Editing a nanobody against a Bacteroidota DNA methylase

The target was a DNA methylase from Bacteroidota, possibly a single domain of it: MKEILTQINGIPIHKNFVENLPYNPKLKALLNEKRKAGILSEVIFWKQVRAKSFHHIDFDRQRIIGNYIVDFYVKKLGLIVEIDGWSHDLKKDYDELRQKYLESLGLKIFRVTDFDVKNNLSVVMKDLENFVVENYGC

The starting nanobody, numbered sequentially rather than by an antibody scheme, was: DVQLVESGGGVVQPGGSLRLSCVASGYPIDVLSVGWYRQAPGKEREKVAHIISPDFTLYADSAKGRFTISRDESKNTVYLQMNSLRPEDTAAYYCRAILLALGRDYWGQGTLVTVSS

Predicted starting complex, target first:
């Protein structure tokens, strides 16, 4: 029986730790720069999840995993939340490789757009509930 | 921010070789996804080769077997070794970098390669 982390809408949510995540320390300075940028959609989302306010789940901001900085990370679930910005001509290749790499580590990725976080936040948060229940519900 | 400075362009005869260099500053090259692009007069810019990750490099069909992209972390430099050059390889060659962590896109100013007899 898997250890229970919390409940969402009466459904128990099991823990799913992912161990031995790669970490490139050369990204520390960049992490500080990203935090200072204060991207609005990230701030909006953070206000919804900070201080365990989303179903008592603890979210970390801007975690270094390998050569990537993910927007939000839930260590007790192995769950990444990504807020997608605008694309460039290599976005498909970049996104595919980023996703394949992170998933190869045993992580799951919940992806939303910057637009939806800014304009459809309640839908985003409901979609996140559904994603967590579907992937970690008992 | 990332700054990219290309060098190594010039005039070469068909069948010749050139090695392009791109020196990156601002971040170590091992946190960048780096590549080479080119634009011939009157044509759209096209990918030549790009190191997406340590285990994944993309080459245009026109470059496969003739061009090799590589990097030297100690010099923070990306190279494009161009062999068996043809007149249709004549173009401005641009270095491009994507900061992997953030997906930010950076371009150099370019270096001119002319292949003619």
């Amino acid at each position: 029986m898997k250890e229970i982390l919390t409940q969402i809408n009466g459904i128990p949510i099991h823990k799913n730790f992912v161990e031995n995540l790669p970490y490139n320390p050369k990204l520390k300075a960049l992490l500080n720069e990203k935090r200072k940028a204060g991207i609005l959609s990230e701030v909006i989302f953070w206000k919804q999840v900070r201080a365990k306010s989303f179903h008592h789940i603890d979210f970390d901001r801007q975690r270094i995993i390998g050569n990537y900085i993910v927007d939000f990370y839930v260590k007790k679930l192995g769950l990444i939340v990504e807020i997608d910005g605008w694309s460039h001509d290599l976005k498909k290749d970049y996104d595919e490789l980023r996703q394949k790499y992170l998933e190869s580590l045993g992580l799951k990725i919940f992806r939303v757009t910057d637009f939806d976080v800014k304009n459809n936040l309640s839908v985003v948060m409901k979609d996140l509930e559904n994603f967590v229940v579907e992937n970690y519900g008992c | 921010d990332v700054q990219l400075v290309e060098s190594g362009g010039g005039v070469v005869q068909p069948g010749g070789s050139l090695r392009l260099s791109c020196v990156a500053s601002g971040y170590p090259i091992d946190v960048l996804s780096v590549g080479w692009y080119r634009q011939a007069p009157g044509k759209e810019r096209e990918k030549v080769a790009h190191i997406i990750s340590p285990d994944f490099t993309l080459y245009a069909d026109s470059a496969k077997g003739r061009f090799t992209i590589s990097r030297d972390e100690s010099k923070n430099t990306v190279y494009l070794q161009m062999n068996s050059l043809r007149p249709e390889d004549t173009a401005a060659y641009y270095c491009r970098a994507i900061l992997l962590a953030l997906g930010r896109d950076y371009w150099g100013q370019g270096t001119l390669v002319t292949v003619s007899s």

Every structure and every effect on binding described here came from computation, not from experiment.

Round 1. Here is what isoleucine in place of Phe56 in CDR2 and histidine in place of Arg96 in CDR3 did: they left predicted affinity about the same. Ile56 rested against the target's Leu97 as the ring had. His96 gave up the salt bridge to target Asp89, while framework Tyr37 picked up target Leu90, perhaps in compensation. The starting design remained the incumbent.

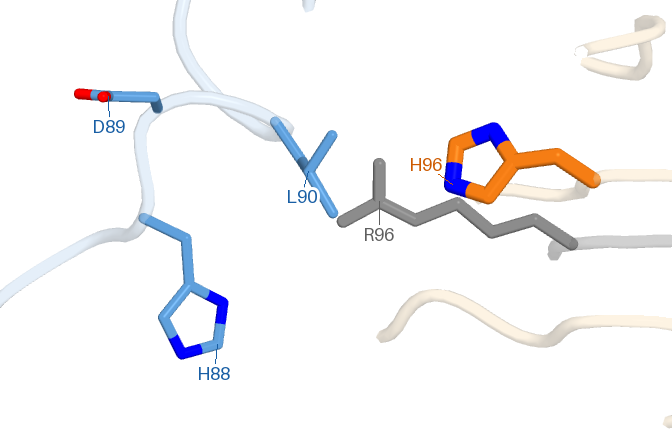
Histidine in place of Arg96 near target His88, Asp89 and Leu90, with the old side chain gray, the new one orange and target residues blue. Here and below, any dashes link polar atoms that lie close in one sampled model; some don't hold up in repeat predictions, and the text doesn't count them.

Round 2. Phenylalanine in place of Leu102 and threonine in place of Asp105, both in CDR3, came out roughly level in computed affinity. Phe102 kept the leucine's contacts with target Leu30 and Lys34 and added Ile69, so this site seemed to accept a larger hydrophobic group. Position 105 only grazed target His88 either way. Neither edit was kept.

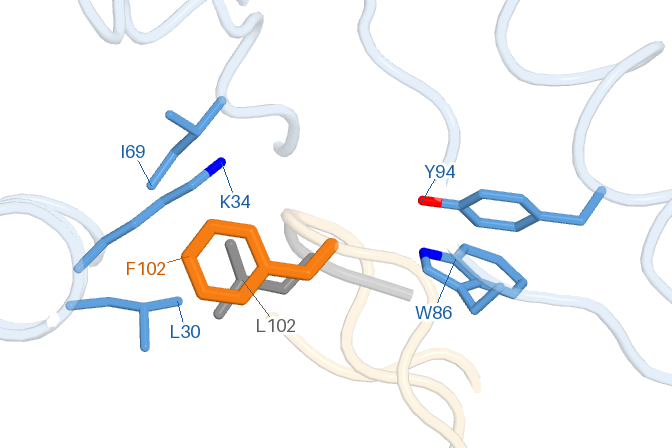
Phenylalanine in place of Leu102, with target Leu30, Lys34, Ile69, Trp86 and Tyr94.

Round 3. In the presence of histidine in place of Arg96 and arginine in place of Ala101, both in CDR3, predicted binding appeared diminished. No reliable pose emerged, and the incumbent stood. Ala101 had nestled against target Leu27, Tyr68 and Ile69, a largely nonpolar spot for a long, charged side chain. Since His96 had been tolerated in round 1, Arg101 was the likelier cause, though it was not tested alone.

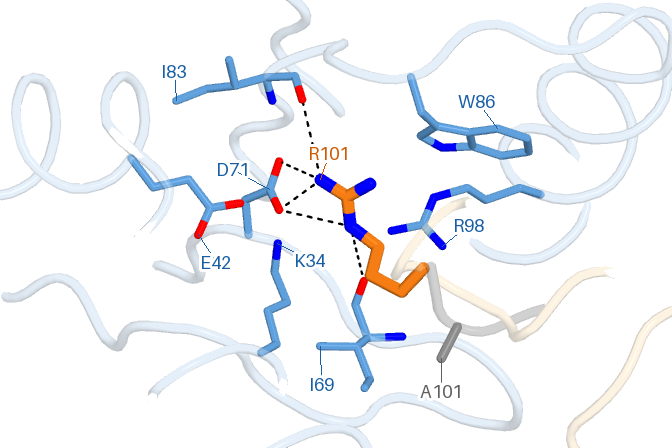
Arginine in place of Ala101, with target residues including Lys34, Ile69, Asp71 and Trp86.

Round 4. With serine in place of Arg96 and glutamate in place of Leu100 in CDR3, modelled binding was roughly maintained. The pose shifted, and Ser96 traded the salt bridge to target Asp89 for packing on Leu90 and hydrogen bonds to Tyr94. Glu100 left target Tyr94 to lie against Tyr68 and pair with Arg98. One salt bridge may have offset the other, and the incumbent stayed.

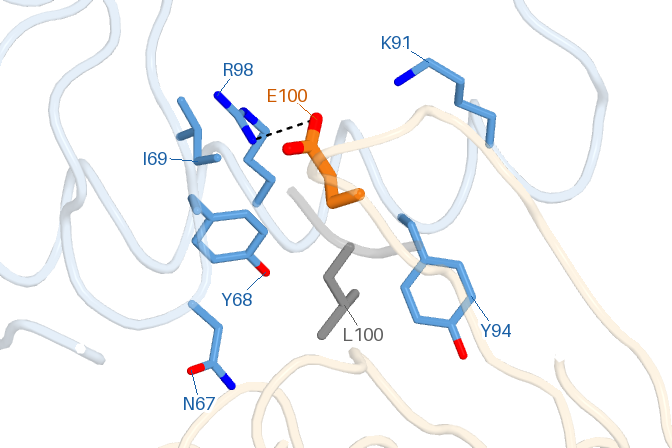
Glutamate in place of Leu100, with target residues including Tyr68, Tyr94 and Arg98.

Round 5. Tryptophan in place of both Phe56 in CDR2 and Leu100 in CDR3 left the nanobody a stronger predicted binder. In a shifted pose, Trp56 still met target Leu97. Trp100 lost a backbone hydrogen bond to target Tyr94 but spread across His88, Leu90, Lys91 and Tyr94. The binder's Ile52 gained target Leu90 and Tyr94, and its Leu58 reached Asp93. Broader packing plausibly outweighed contacts lost at binder Ala101 and Gly103. Both tryptophans entered the new incumbent.

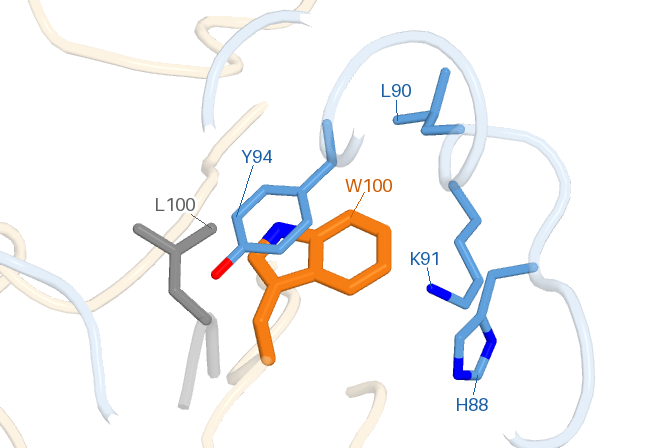
Tryptophan in place of Leu100, the old binder laid onto the new pose, with target His88, Leu90, Lys91 and Tyr94.

Round 6. The effect of leucine in place of Ser33 in CDR1 and alanine in place of Leu58 in CDR2 was to lower predicted affinity. Ser33 had brushed target Tyr94, but the larger leucine found no lasting partner. Ala58 fell short of target Asp93, and the binder's Ile52 came off Leu90 and Tyr94. Thinner packing along that helix probably explained the drop, and the edits were discarded.

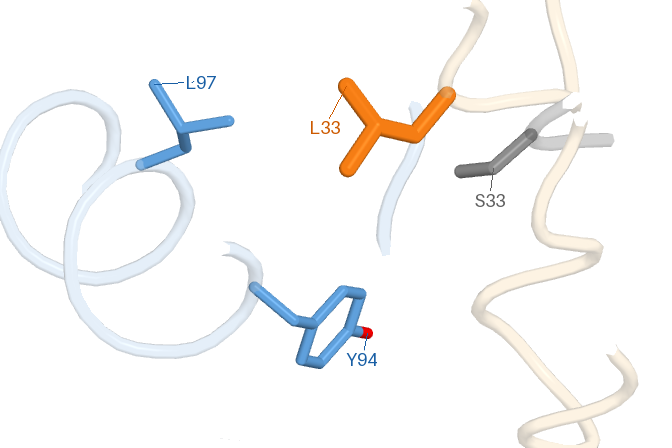
Leucine in place of Ser33, with target Tyr94 and Leu97.

Round 7. Leucine in place of Ile52 in CDR2 and aspartate in place of Leu102 in CDR3 registered a fall in computed affinity. Leu52 held target Leu97 but not Leu90 or Tyr94. Asp102 made a backbone hydrogen bond to target Trp86 and abandoned Leu30 and Lys34, as might be expected when a carboxylate replaces a greasy side chain. Either loss could have mattered, and the incumbent stood.

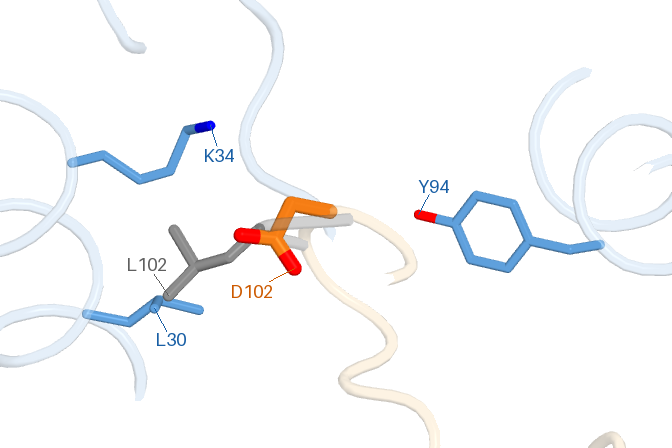
Aspartate in place of Leu102, the old binder laid onto the new pose, with target Leu30, Lys34 and Tyr94.

Round 8. In the presence of isoleucine in place of Leu58 in CDR2 and glycine in place of Ala101 in CDR3, modelled binding appeared weaker. The contacts explained little: Ile58 still touched target Asp93, and Gly101 kept the backbone hydrogen bond that alanine had by then formed with target Lys34. Elsewhere, the binder's Tyr27 lost a hydrogen bond to target Glu33. Glycine may have loosened the loop. Both edits were dropped.

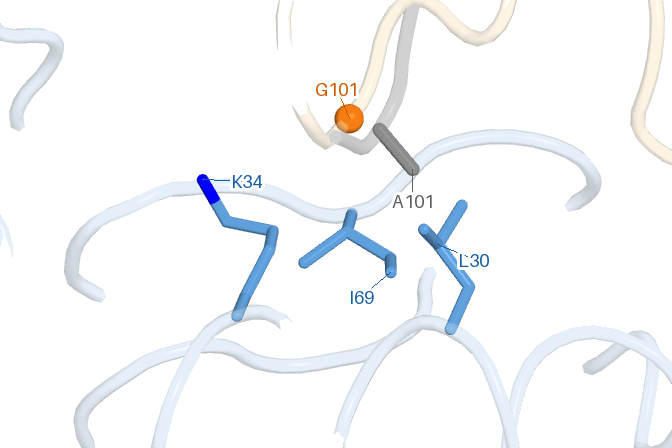
Glycine in place of Ala101, with target Leu30, Lys34 and Ile69.

Round 9. With glycine in place of Ser33 in CDR1 and serine in place of Leu102 in CDR3, predicted binding was sharply reduced. The nanobody could no longer be placed with confidence, and the incumbent stayed. Ser33 had made only glancing contact with target Tyr94, whereas Leu102 had covered Leu30 and Lys34. Losing that nonpolar cover would fit round 7, although glycine could also have unsettled CDR1.

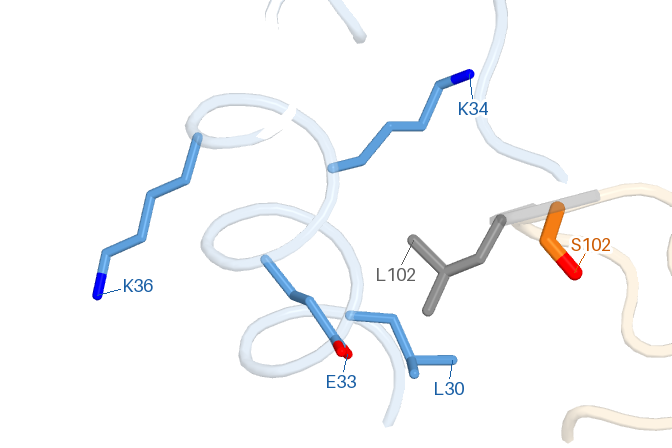
Serine in place of Leu102, with target Leu30, Glu33, Lys34 and Lys36.

Round 10. Alanine in place of Pro28 in CDR1 and valine in place of Ile52 in CDR2 left a weaker predicted binder. Ala28 lost the proline's contact with target Lys26. Val52, one carbon smaller, reached only Tyr94, where isoleucine had spanned target Leu90, Tyr94 and Leu97. Both edits removed packing, so either could have been responsible, and neither was kept.

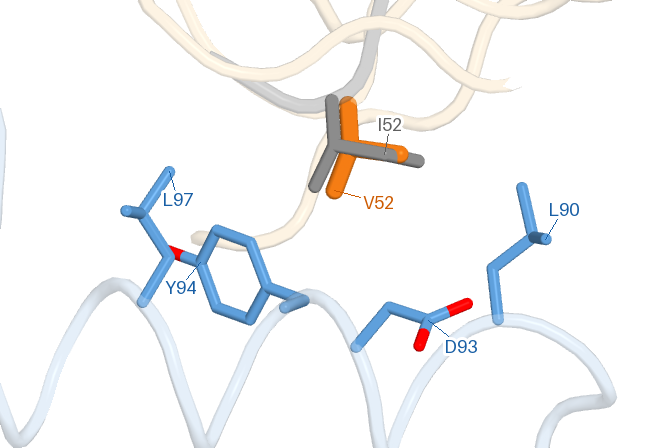
Valine in place of Ile52, with target Leu90, Asp93, Tyr94 and Leu97.

Round 11. Here is what tyrosine in place of Pro28 in CDR1 and arginine in place of Gly103 in CDR3 did: they raised predicted affinity. Tyr28 lay against target Lys26, as proline had. Gly103 had lacked a stable partner, but Arg103 packed against target Trp86 and hydrogen bonded to the backbone of Ile83. Those new contacts suggested a role for arginine's reach without isolating it. The pair became part of the incumbent.

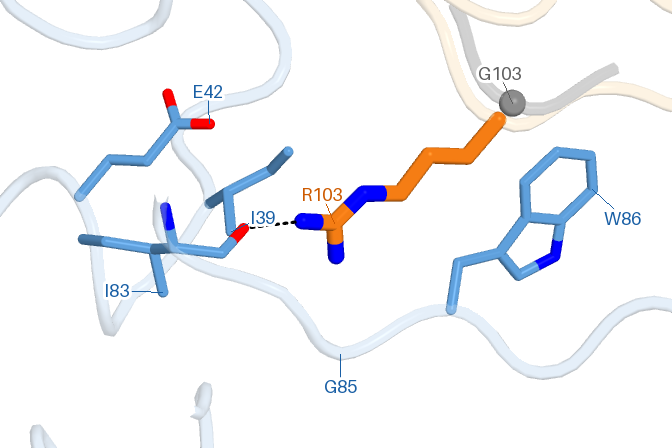
Arginine in place of Gly103, with target residues including Ile83, Gly85 and Trp86.

Round 12. For valine in place of Trp100 and alanine in place of Arg104, both in CDR3, computed affinity was far down. Trp100 had covered target Trp86, His88, Leu90, Lys91 and Tyr94, while valine met only Tyr68 and Tyr94. Ala104 lost the arginine's faint contacts with target Glu33 and Trp86. New hydrogen bonds from binder Ser33 and His50 to Tyr94 apparently could not replace the missing surface, and the incumbent stood.

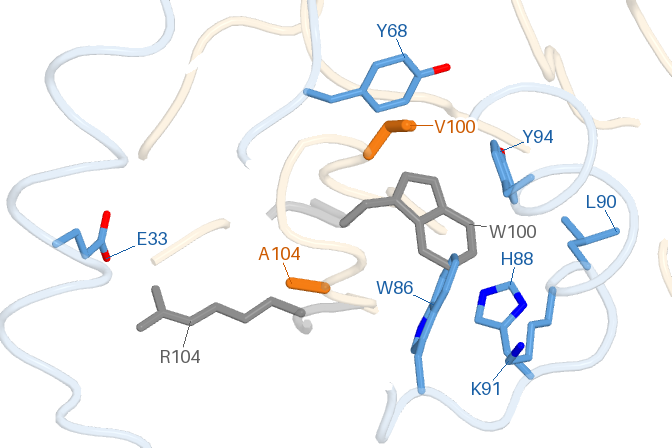
Valine in place of Trp100 and alanine in place of Arg104, with target residues including Glu33, Tyr68, Trp86 and Tyr94.

Round 13. In the presence of tryptophan in place of Tyr27 in CDR1 and glutamine in place of Arg103 in CDR3, predicted binding appeared essentially unaffected. Trp27 extended the contact with target Leu30 to Ala29 and Glu33. Gln103 stayed on target Trp86 but lost the hydrogen bond to Ile83. The changes may have cancelled, or neither mattered much, and they were not carried forward.

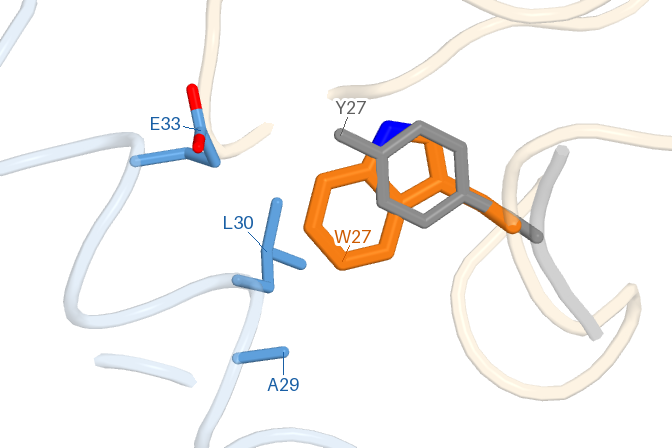
Tryptophan in place of Tyr27, with target Ala29, Leu30 and Glu33.

Round 14. With tyrosine in place of His50 in CDR2 and phenylalanine in place of Trp100 in CDR3, modelled binding was greatly reduced. The pose shifted: position 50 moved from target Leu90 to Leu97, and Phe100 settled on Tyr68, Tyr94, Leu97 and Arg98. The binder's Ile52 lost Leu90 and Tyr94, and its Tyr28 lost Lys26. Contacts also formed elsewhere, so the size of the drop was not readily explained. The incumbent stayed.

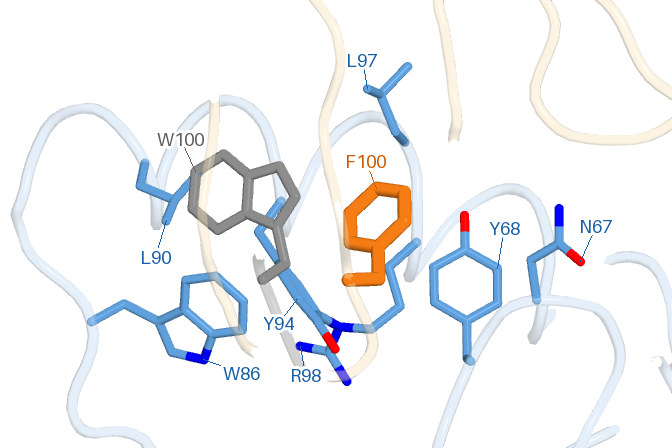
Phenylalanine in place of Trp100, with target residues including Tyr68, Tyr94, Leu97 and Arg98.

Round 15. Glycine in place of Tyr27 and aspartate in place of Tyr28, both in CDR1, made the nanobody a stronger predicted binder. Gly27 gave up target Leu30, while Asp28 turned simple packing against Lys26 into a salt bridge. The pose shifted, taking binder His50 and Ile52 off Leu90. The binder's Asp30 gained backbone hydrogen bonds to target Asn24 and Asn67, and framework Lys47 paired with target Asp93. Better charge pairing, perhaps eased by glycine's flexibility, could explain the gain. This became the incumbent.

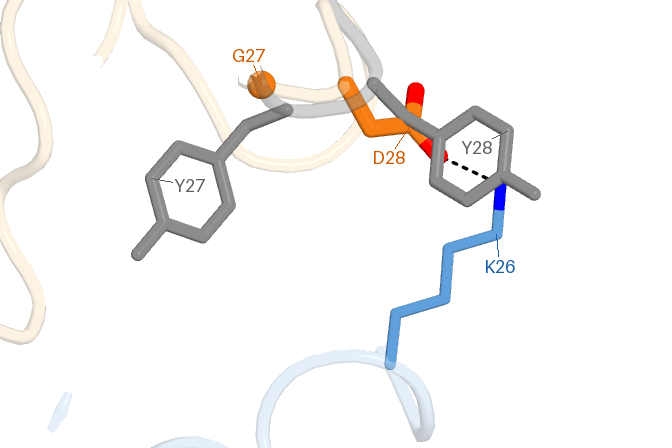
Glycine in place of Tyr27 and aspartate in place of Tyr28, the old binder laid onto the new pose, with target Lys26.

Round 16. The effect of tyrosine in place of Asp28 and serine in place of Val31, both in CDR1, was to lower predicted affinity steeply. No dependable pose remained. The edits removed both a carboxylate paired with target Lys26 and a nonpolar side chain lying against Lys26 and Leu27. Tyr28 had served in an earlier pose, so Ser31 or the changed setting may have been responsible. Neither edit was kept.

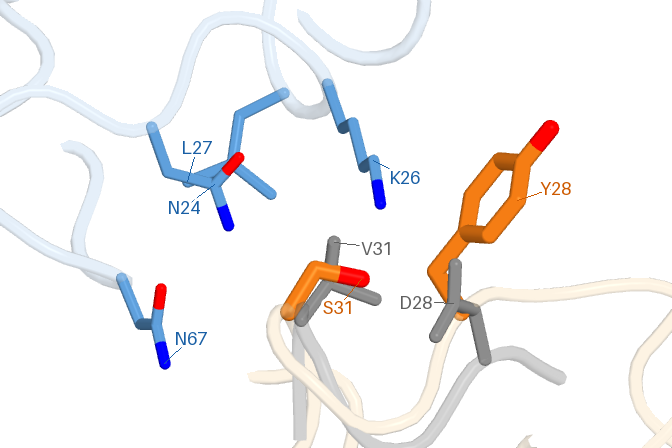
Serine in place of Val31 and tyrosine in place of Asp28, with target Asn24, Lys26, Leu27 and Asn67.

The best design was the incumbent from round 15, carrying Gly27, Asp28, Trp56, Trp100 and Arg103. It had a confidently modelled interface and was predicted to bind far better than the start: DVQLVESGGGVVQPGGSLRLSCVASGGDIDVLSVGWYRQAPGKEREKVAHIISPDWTLYADSAKGRFTISRDESKNTVYLQMNSLRPEDTAAYYCRAILWALRRDYWGQGTLVTVSS

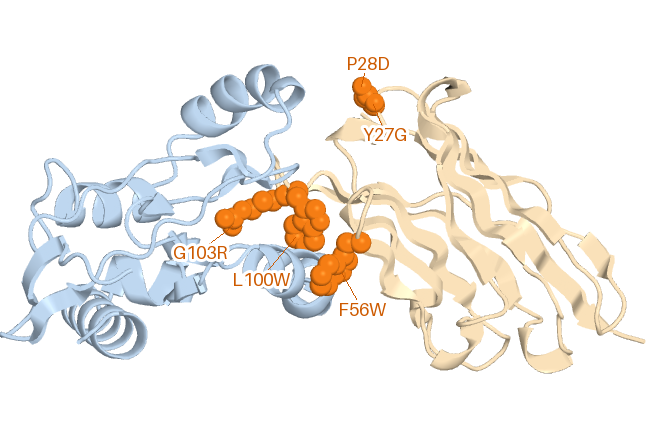
The final complex, with the target pale blue, the binder pale orange and side chains that differ from the start as orange spheres.

What the predictions favored against this target was a broad hydrophobic centre bordered by paired charges. Since edits always came in pairs, each single-position preference remained an inference. In CDR3 they favored tryptophan at 100, which finally spanned target Tyr68, Trp86, Leu90, Leu97 and Arg98. Beside it they favored alanine at 101 against target Leu27 and Ile69, leucine or phenylalanine at 102 over Leu30 and Lys34, and a long polar side chain at 103 on Trp86, where arginine also paired with Asp71. In CDR2, Ile52 covered target Leu97 and Tyr101, Trp56 met Tyr101 and Ser104, and Leu58 touched Glu96.

At the edges, the favored design held target Lys26 with Asp28, Asp30 and the nonpolar Val31, and set Lys47 and Arg96 against target Asp93, although Arg96 had been replaceable early on. The predictions disfavored designs that shrank Trp100, put a small polar residue at 102 or 31, put arginine or glycine at 101, or exchanged Ile52 even for leucine or valine.